# Fitting a nanobody to a clostridial peptidase domain

The surface this nanobody covered was a patchwork of loops, short stretches of strand and one helix, with both greasy and acidic side chains. It belongs to a Peptidase A2 domain-containing protein from Clostridium, and the sequence used may be just one domain.

Target: MSINLSLRDGIPFITAEFINDNNKIFTKNILIDTGAGSSILSSNIAIEIGLTPGPNDVINRVRGVGGYEFVYQKSIDKIKISDTEVCDFTIEVGDMDYGFDIDGILGTDFLRASKAIIDMNKLMIRFKNNVSEDVE

Starting nanobody: EVQLVESGGGLVQPGGSLRLSCVGSGRITSSTSMGWYRQAPGQEPEFLARILSNGIELYADSVKGRFTISRDLAKSTVYLQMDYLKPEDTAVYYCNAESKREGYDAWGQGTQVTVSS

In silico complex, binder last:
């Protein structure tokens, strides 16, 4: 239901699973960033689940945690956080070798698609599509 | 400090081939992403190809299937193999190297490529 955010130097990280072409990878190094318009997955992680550049891929520069990145755009089958799934999601793939442990960024595109509610006081995130009917 | 020097430009007939080289000095490492751009007079710079730090190659639509990027980290060098050259490929070709980990974004001075009969 609600998932703990892990602060590293004041920056919130979460564990997520990335699933594509019957391959999956699980990582705790996913940054939640309300200041990013696009979600980005590390190319090192992405290639392990078959998200490699193709002839029709769109190449852009997007704003990330380390500035602007060259990325290619892919459709990923599923992103899973606990019981919440976002399917057929458009994600950017690029370099994330910034000198600290980061495998991806979930930006506002994902946060809106997952109907995320972030509680910075409790350091928790929850997703409306799995919200209990309880009156709070 | 990273400095880049392009070479291999010149005059070539349509349908011909050229191989550009860009040799870097300084801290070019496995964290370095390297790429090629071109600019014709009066035009905006055009992205052509990039090799990411992990070796993934990205290509602009205008050059897919004709241009191939490669690198040799031991020689601090990135290459652009250009095949089936057309008059519209005439431009100054620039090399770029960037590392977020090392904190640099370096550009070469460019090499002229002219495709003409």
């Amino acid at each position: 239901m609600s998932i703990n955010l892990s602060l590293r130097d004041g920056i919130p990280f979460i564990t997520a699973e990335f699933i594509n072409d019957n391959n999956k990878i699980f990582t705790k190094n996913i940054l939640i960033d309300t200041g990013a318009g696009s979600s980005i997955l590390s190319s090192n992680i992405a290639i392990e689940i078959g998200l490699t550049p193709g002839p029709n891929d769109v190449i852009n520069r997007v704003r990330g945690v380390g500035g602007y990145e060259f990325v290619y755009q892919k459709s990923i089958d599923k992103i899973k956080i606990s019981d919440t799934e976002v399917c057929d999601f458009t994600i950017e793939v690029g370099d994330m070798d910034y000198g600290f442990d980061i495998d991806g960024i979930l930006g506002t595109d994902f946060l809106r698609a997952s109907k995320a509610i972030i509680d910075m006081n409790k350091l928790m995130i929850r997703f409306k599509n799995n919200v209990s009917e309880d009156v709070e | 400090e990273v400095q880049l020097v392009e070479s291999g430009g010149g005059l070539v007939q349509p349908g011909g081939s050229l191989r550009l080289s860009c040799v870097g000095s300084g801290r070019i490492t496995s964290s370095t992403s390297m790429g090629w751009y071109r600019q014709a007079p009066g035009q905006e710079p055009e992205f052509l190809a990039r090799i990411l730090s992990n070796g993934i190659e990205l290509y602009a639509d205008s050059v897919k299937g004709r241009f191939t990027i490669s690198r040799d980290l031991a020689k601090s060098t990135v290459y652009l193999q250009m095949d089936y050259l057309k008059p519209e490929d005439t431009a100054v070709y620039y090399c770029n190297a960037e590392s977020k980990r090392e904190g640099y974004d370096a550009w070469g001075q460019g090499t002229q490529v002219t495709v003409s009969s």

Residues are numbered sequentially along each chain, without an antibody numbering scheme. All structures and binding effects here are computed predictions, not measurements. Every mutation was in the binder, and each trial was compared with the parent sequence, the best design up to that point.

## 1. Position 57

Glu57 to Tyr, in CDR2, gave a large predicted loss. The glutamate had only grazed target Pro53, yet the variant could not be placed reliably on the target. So faint a contact does not explain the result.

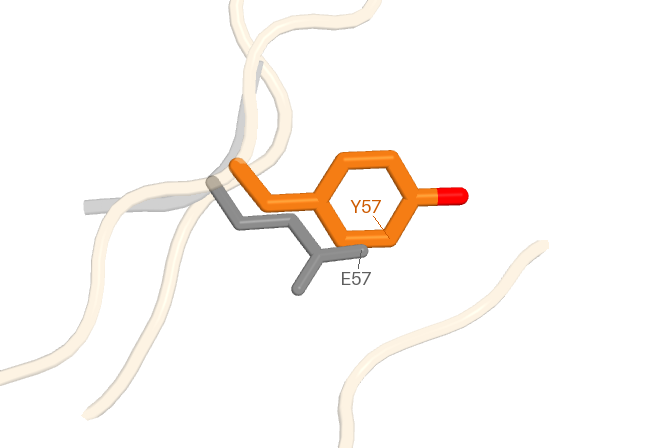
Glu57 to Tyr, with no target residue near enough to draw; close-ups show old side chains in gray, new ones in orange and target residues in blue. In every panel, a dashed line is a polar contact in that particular model; some don't hold up in repeat predictions, and the text doesn't count them.

## 2. Position 100

Lys100 to Tyr, in CDR3, was predicted to be deleterious. The lysine had rested against target Gly66 and Tyr98, hydrogen-bonded to the Tyr68 backbone and formed a salt bridge with Glu69. No dependable complex emerged, perhaps because a neutral ring cannot replace that flexible, charged reach.

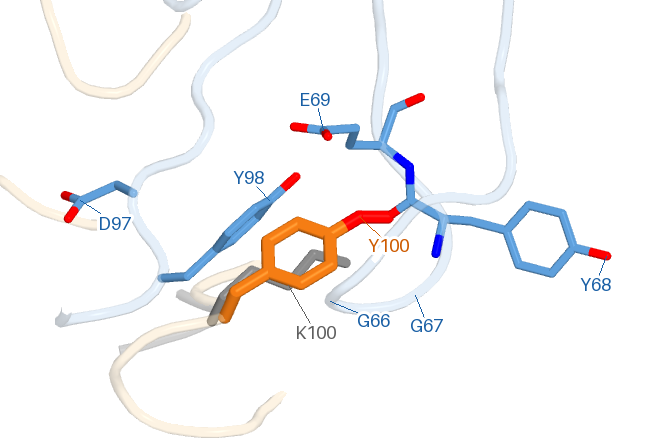
Lys100 to Tyr near target Gly66, Tyr68, Glu69 and Tyr98.

## 3. Positions 50, 54, 100 and 101

With Arg50 to Met, Asn54 to Tyr, Lys100 to Phe and Arg101 to His, predicted binding was much weaker. The original residues had, respectively, touched target Phe70, hydrogen-bonded to Ser43 and Asn44, and paired with Glu69 and Asp97. Shedding so much positive charge may have unsettled the complex, though no single mutation can be blamed.

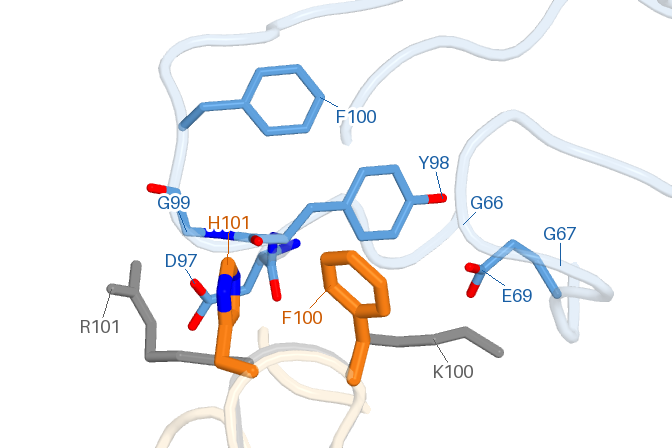
Lys100 to Phe and Arg101 to His, overlaid on the earlier design's pose, near target Glu69, Asp97 and Tyr98.

## 4. Position 33

A large predicted loss followed Ser33 to Arg in CDR1. The serine had brushed target Asp95, a plausible partner for arginine, but the binding mode became uncertain. Possibly the longer side chain lacked room.

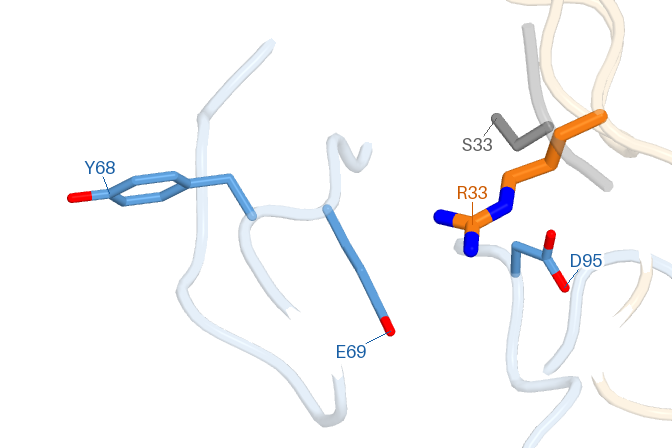
Ser33 to Arg near target Tyr68, Glu69 and Asp95.

## 5. Positions 56, 59 and 101

Ile56 to Leu, Tyr59 to Ala and Arg101 to Glu were together predicted to be strongly deleterious. Ile56 had nestled among target Ile47, Pro53 and Tyr72, while binder Tyr59 hardly reached the target. No clear arrangement was found. Replacing the salt-bridge partner of target Asp97 with another acid is one suspect, but was not tested alone.

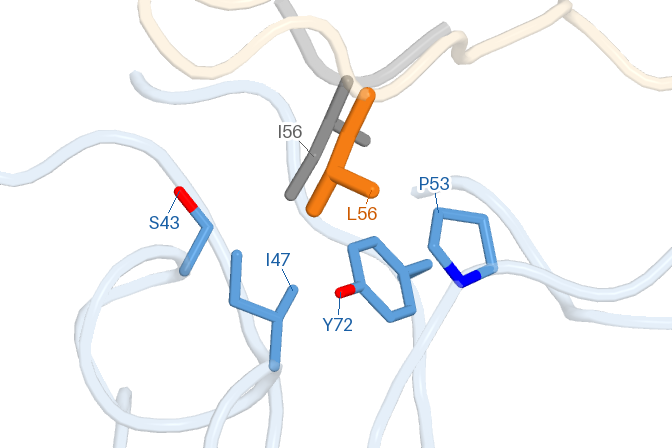
Ile56 to Leu near target Ile47, Pro53 and Tyr72.

## 6. Position 52

Leu52 to Val made predicted binding far weaker. The leucine had made only glancing contact with target Ser43 and Asp95, which hardly explains why the variant found no settled position. Valine's shorter, early-branching shape may have fitted CDR2 poorly.

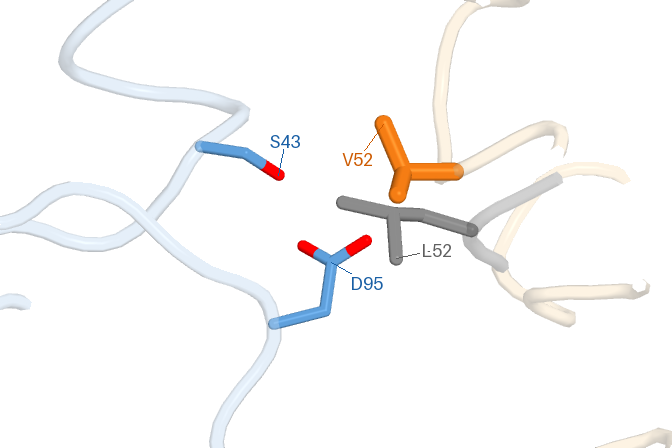
Leu52 to Val near target Ser43 and Asp95.

## 7. Positions 31, 54, 57 and 100

Ser31 to Arg, Asn54 to Ile, Glu57 to Thr and Lys100 to Arg produced a predicted loss. Ser31 and Glu57 had been peripheral, whereas Asn54 and Lys100 had supplied hydrogen bonds. Without a trustworthy model of the complex, the cause remained open.

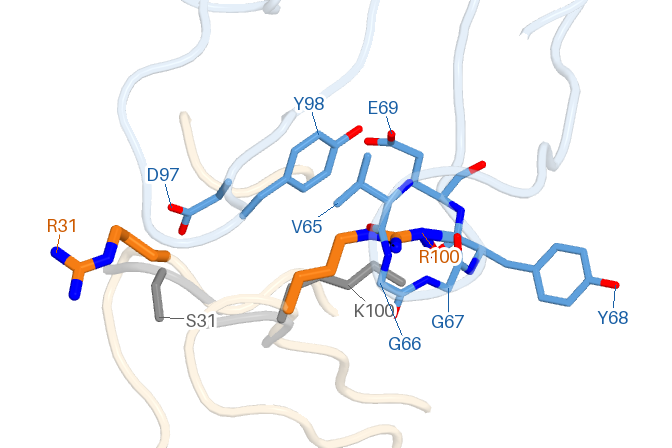
Lys100 to Arg and Ser31 to Arg near target Tyr68, Glu69, Asp97 and Tyr98.

## 8. Positions 31, 54 and 104

Ser31 to Arg, Asn54 to Ile and Tyr104 to Phe produced a predicted gain. Ile54 traded hydrogen bonds for close contact with Ser43, Asn44 and Ile47 on the target's helix, plausibly burying nonpolar surface. Arg31 only skimmed target Asp97, and position 104 had no consistent contact before or after.

All three were carried forward, with credit undivided. Two had appeared in trial 7, suggesting that its loss involved position 57 or 100, or the absence of Phe104.

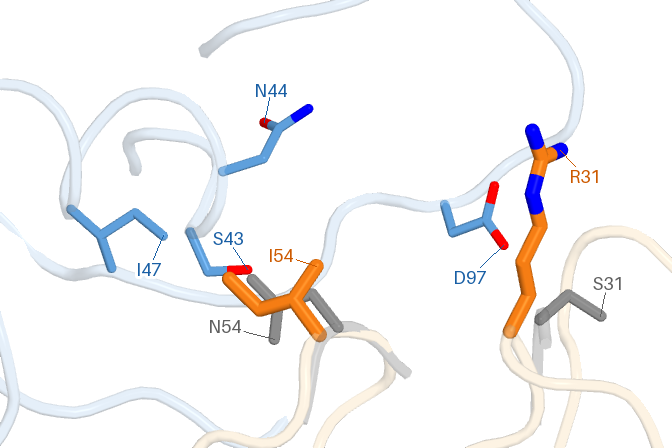
Asn54 to Ile and Ser31 to Arg near target Ser43, Asn44, Ile47 and Asp97.

## 9. Positions 52, 56 and 58

Predicted binding was much weaker with Leu52 to Ile, Ile56 to Leu and Leu58 to Met. In the parent sequence, Leu52 met target Asp95, Ile56 met Pro53 and Tyr72, and Leu58 met Ile59 and Tyr72. All three stayed hydrophobic, yet the complex was unresolved, hinting that shape mattered too.

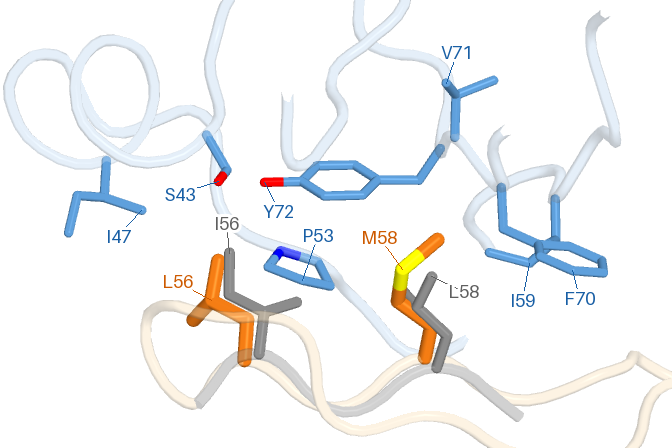
Leu58 to Met and Ile56 to Leu near target Pro53, Ile59, Phe70 and Tyr72.

## 10. Position 58

Leu58 to Ile brought a large predicted loss. Leucine had lain against target Ile59 and Tyr72, and its isomer yielded no reliable placement. Moving the branch point may have disturbed the fit in this particular parent sequence.

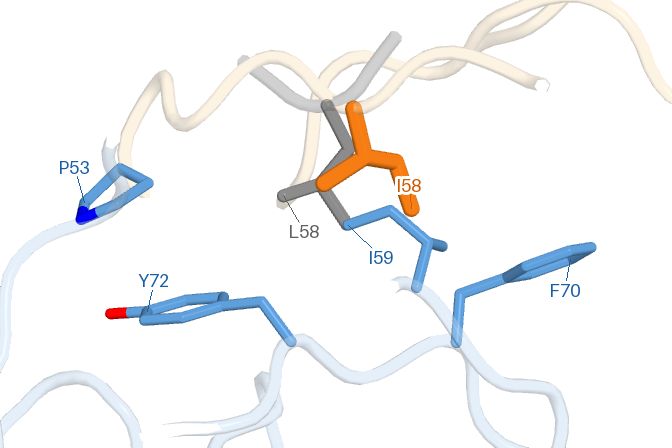
Leu58 to Ile near target Pro53, Ile59, Phe70 and Tyr72.

## 11. Position 58

Leu58 to Pro was predicted to be highly deleterious. The model no longer settled on a complex. Proline probably could not match leucine's reach toward target Ile59 and Tyr72, and it also constrains the backbone.

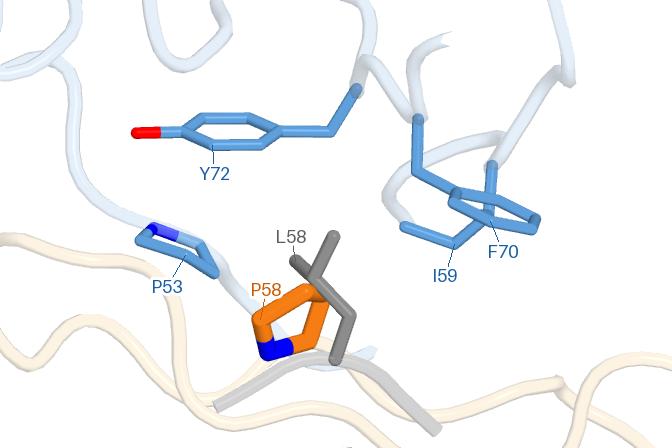
Leu58 to Pro near target Pro53, Ile59, Phe70 and Tyr72.

## 12. Position 53

With Ser53 to Ile, predicted binding was stronger. The serine's side-chain hydrogen bond to target Asp95 disappeared, but the backbone bond survived, and isoleucine leaned against both Asp95 and Asp97. The added coverage apparently outweighed the lost bond, and Ile53 joined the parent sequence.

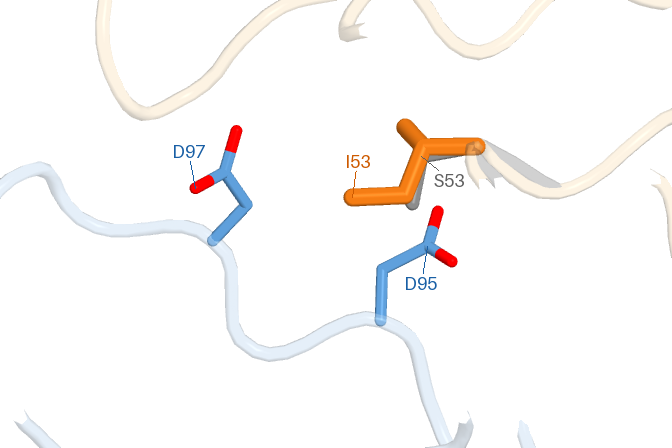
Ser53 to Ile near target Asp95 and Asp97.

## 13. Positions 52, 54, 98 and 101

Leu52 to Phe, Ile54 to Lys, Glu98 to Tyr and Arg101 to Leu amounted to a predicted loss. Phe52 reached beyond target Asp95 to Phe70, Tyr72 and Gly94, and binder Tyr98 engaged target Tyr68 and Phe70. However, Lys54 touched only Asn44 of the target helix, and Leu101 lost the salt bridge and backbone bond to target Asp97. Those losses may have outweighed the new aromatic contacts.

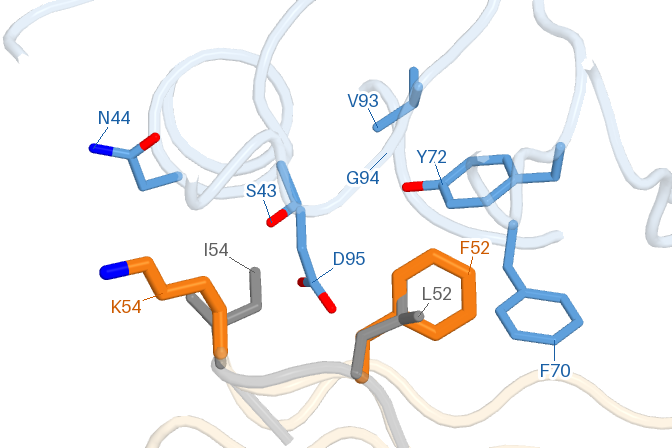
Leu52 to Phe and Ile54 to Lys near target Asn44, Phe70, Tyr72 and Asp95.

## 14. Positions 53, 56 and 100

A large predicted loss came with Ile53 to Ser, Ile56 to Val and Lys100 to Arg. This undid trial 12, shortened the side chain touching target Pro53 and Tyr72, and altered the one bonded to the target's Tyr68 backbone. Any of these could have left the complex ill defined.

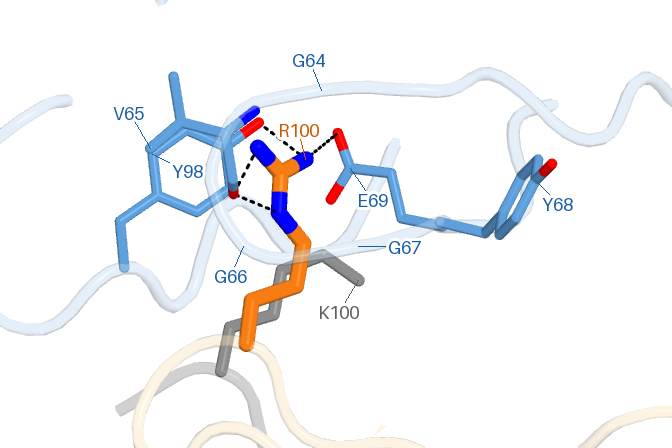
Lys100 to Arg near target Gly66, Tyr68 and Tyr98.

## 15. Positions 31, 52, 53 and 54

Arg31 to Ser, Leu52 to Phe, Ile53 to Arg and Ile54 to Asn were jointly predicted to be beneficial. Arg31's salt bridge to target Asp97, present in this parent sequence, disappeared, but Arg53 bridged both Asp95 and Asp97 while keeping the backbone bond. Phe52 covered target Ser43, Gly94 and Asp95, and Asn54 again hydrogen-bonded to Ser43 and Asn44.

One positive charge serving two acids is an appealing explanation, though it was never isolated. All four mutations were kept.

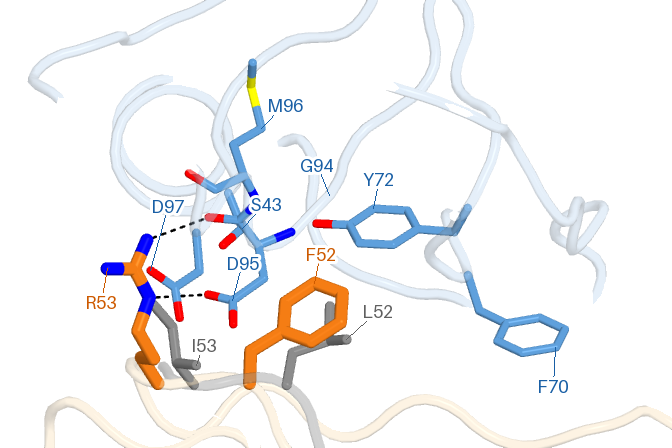
Ile53 to Arg and Leu52 to Phe near target Ser43, Gly94, Asp95 and Asp97.

## 16. Position 58

Leu58 to Ile gave a predicted gain and was retained. Isoleucine kept target Ile59, Phe70 and Tyr72 while exchanging Val71 for Pro53, and binder Phe52 now reached Tyr72. The same mutation had fared badly in trial 10, so the intervening changes, mostly in CDR2, presumably altered which shape fitted.

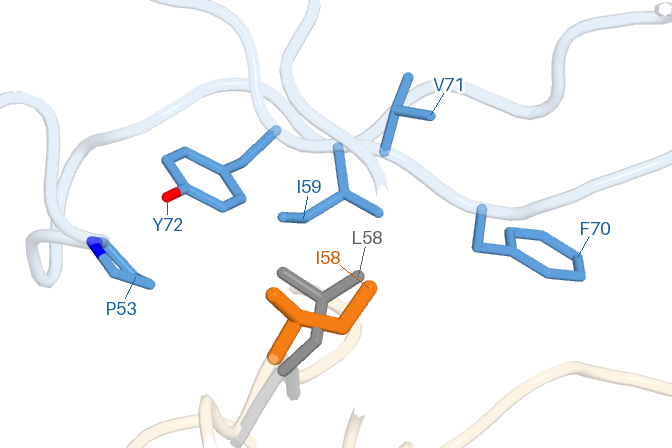
Leu58 to Ile near target Pro53, Ile59, Phe70, Val71 and Tyr72.

## 17. Positions 53, 58 and 99

Arg53 to Tyr, Ile58 to Val and Ser99 to Gly left predicted binding far weaker. They removed the charge facing target Asp95 and Asp97, trimmed a hydrophobic contact and may have loosened CDR3. No convincing complex remained to separate these effects.

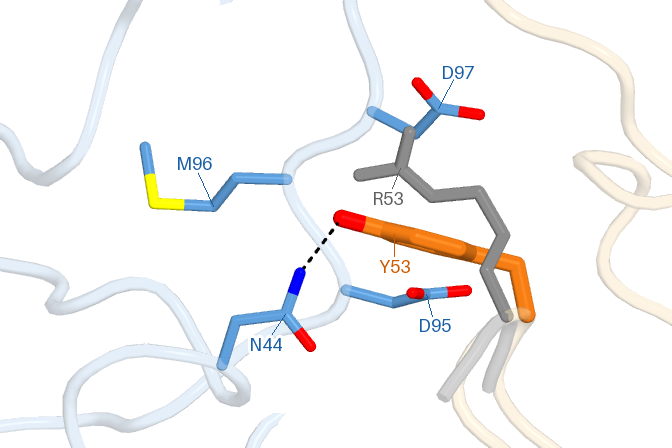
Arg53 to Tyr near target Asn44, Asp95 and Asp97.

## 18. Position 58

Ile58 to Gly caused a large predicted loss. Nothing remained of the side chain that had spanned target Pro53, Ile59, Phe70 and Tyr72, which probably explains why the binder's position became uncertain.

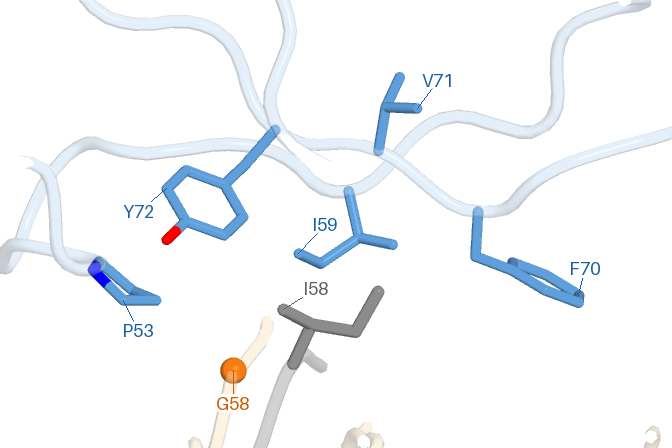
Ile58 to Gly near target Pro53, Ile59, Phe70 and Tyr72.

## The resulting design

The best design came from trial 16, with a confidently modelled interface and much stronger predicted binding than the start. Its net mutations were Leu52 to Phe, Ser53 to Arg, Leu58 to Ile and Tyr104 to Phe.

Final nanobody: EVQLVESGGGLVQPGGSLRLSCVGSGRITSSTSMGWYRQAPGQEPEFLARIFRNGIEIYADSVKGRFTISRDLAKSTVYLQMDYLKPEDTAVYYCNAESKREGFDAWGQGTQVTVSS

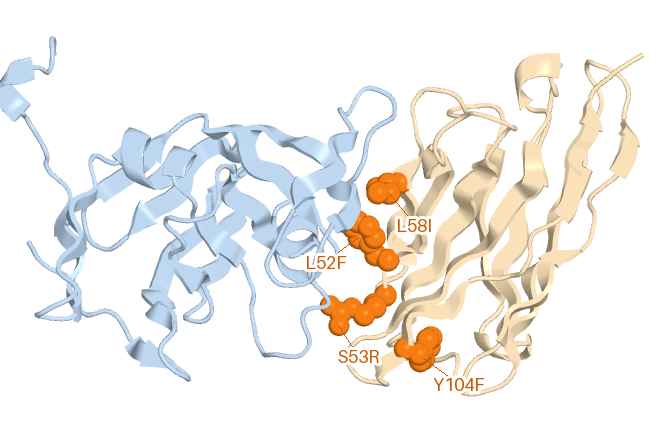
The final complex, with the target pale blue, the binder pale orange and side chains differing from the start as orange spheres.

## What this target wants

The predictions favored an interface carried mainly by CDR2. Against the target's nonpolar patch of Ile47, Pro53, Ile59, Phe70 and Tyr72, they favored branched hydrophobic side chains at binder positions 56 and 58, supported by Phe52 and framework Tyr37 and Phe47. The choice between leucine and isoleucine at 58 depended on the surrounding sequence.

Facing target Asp95 and Asp97, position 53 favored a larger side chain that preserved the backbone hydrogen bond, with arginine in the best combination. The target helix accepted asparagine or isoleucine at 54. Binder Lys64 bonded to the backbone of target Pro55 and Asp57, while Lys100 met Asp97 and Tyr98.

The predictions argued against glycine or proline at 58, valine at 52, arginine at 33 and tyrosine at 57 or 100. Every variant replacing Ile56, Lys100 or Arg101 also fared worse, although most carried other mutations.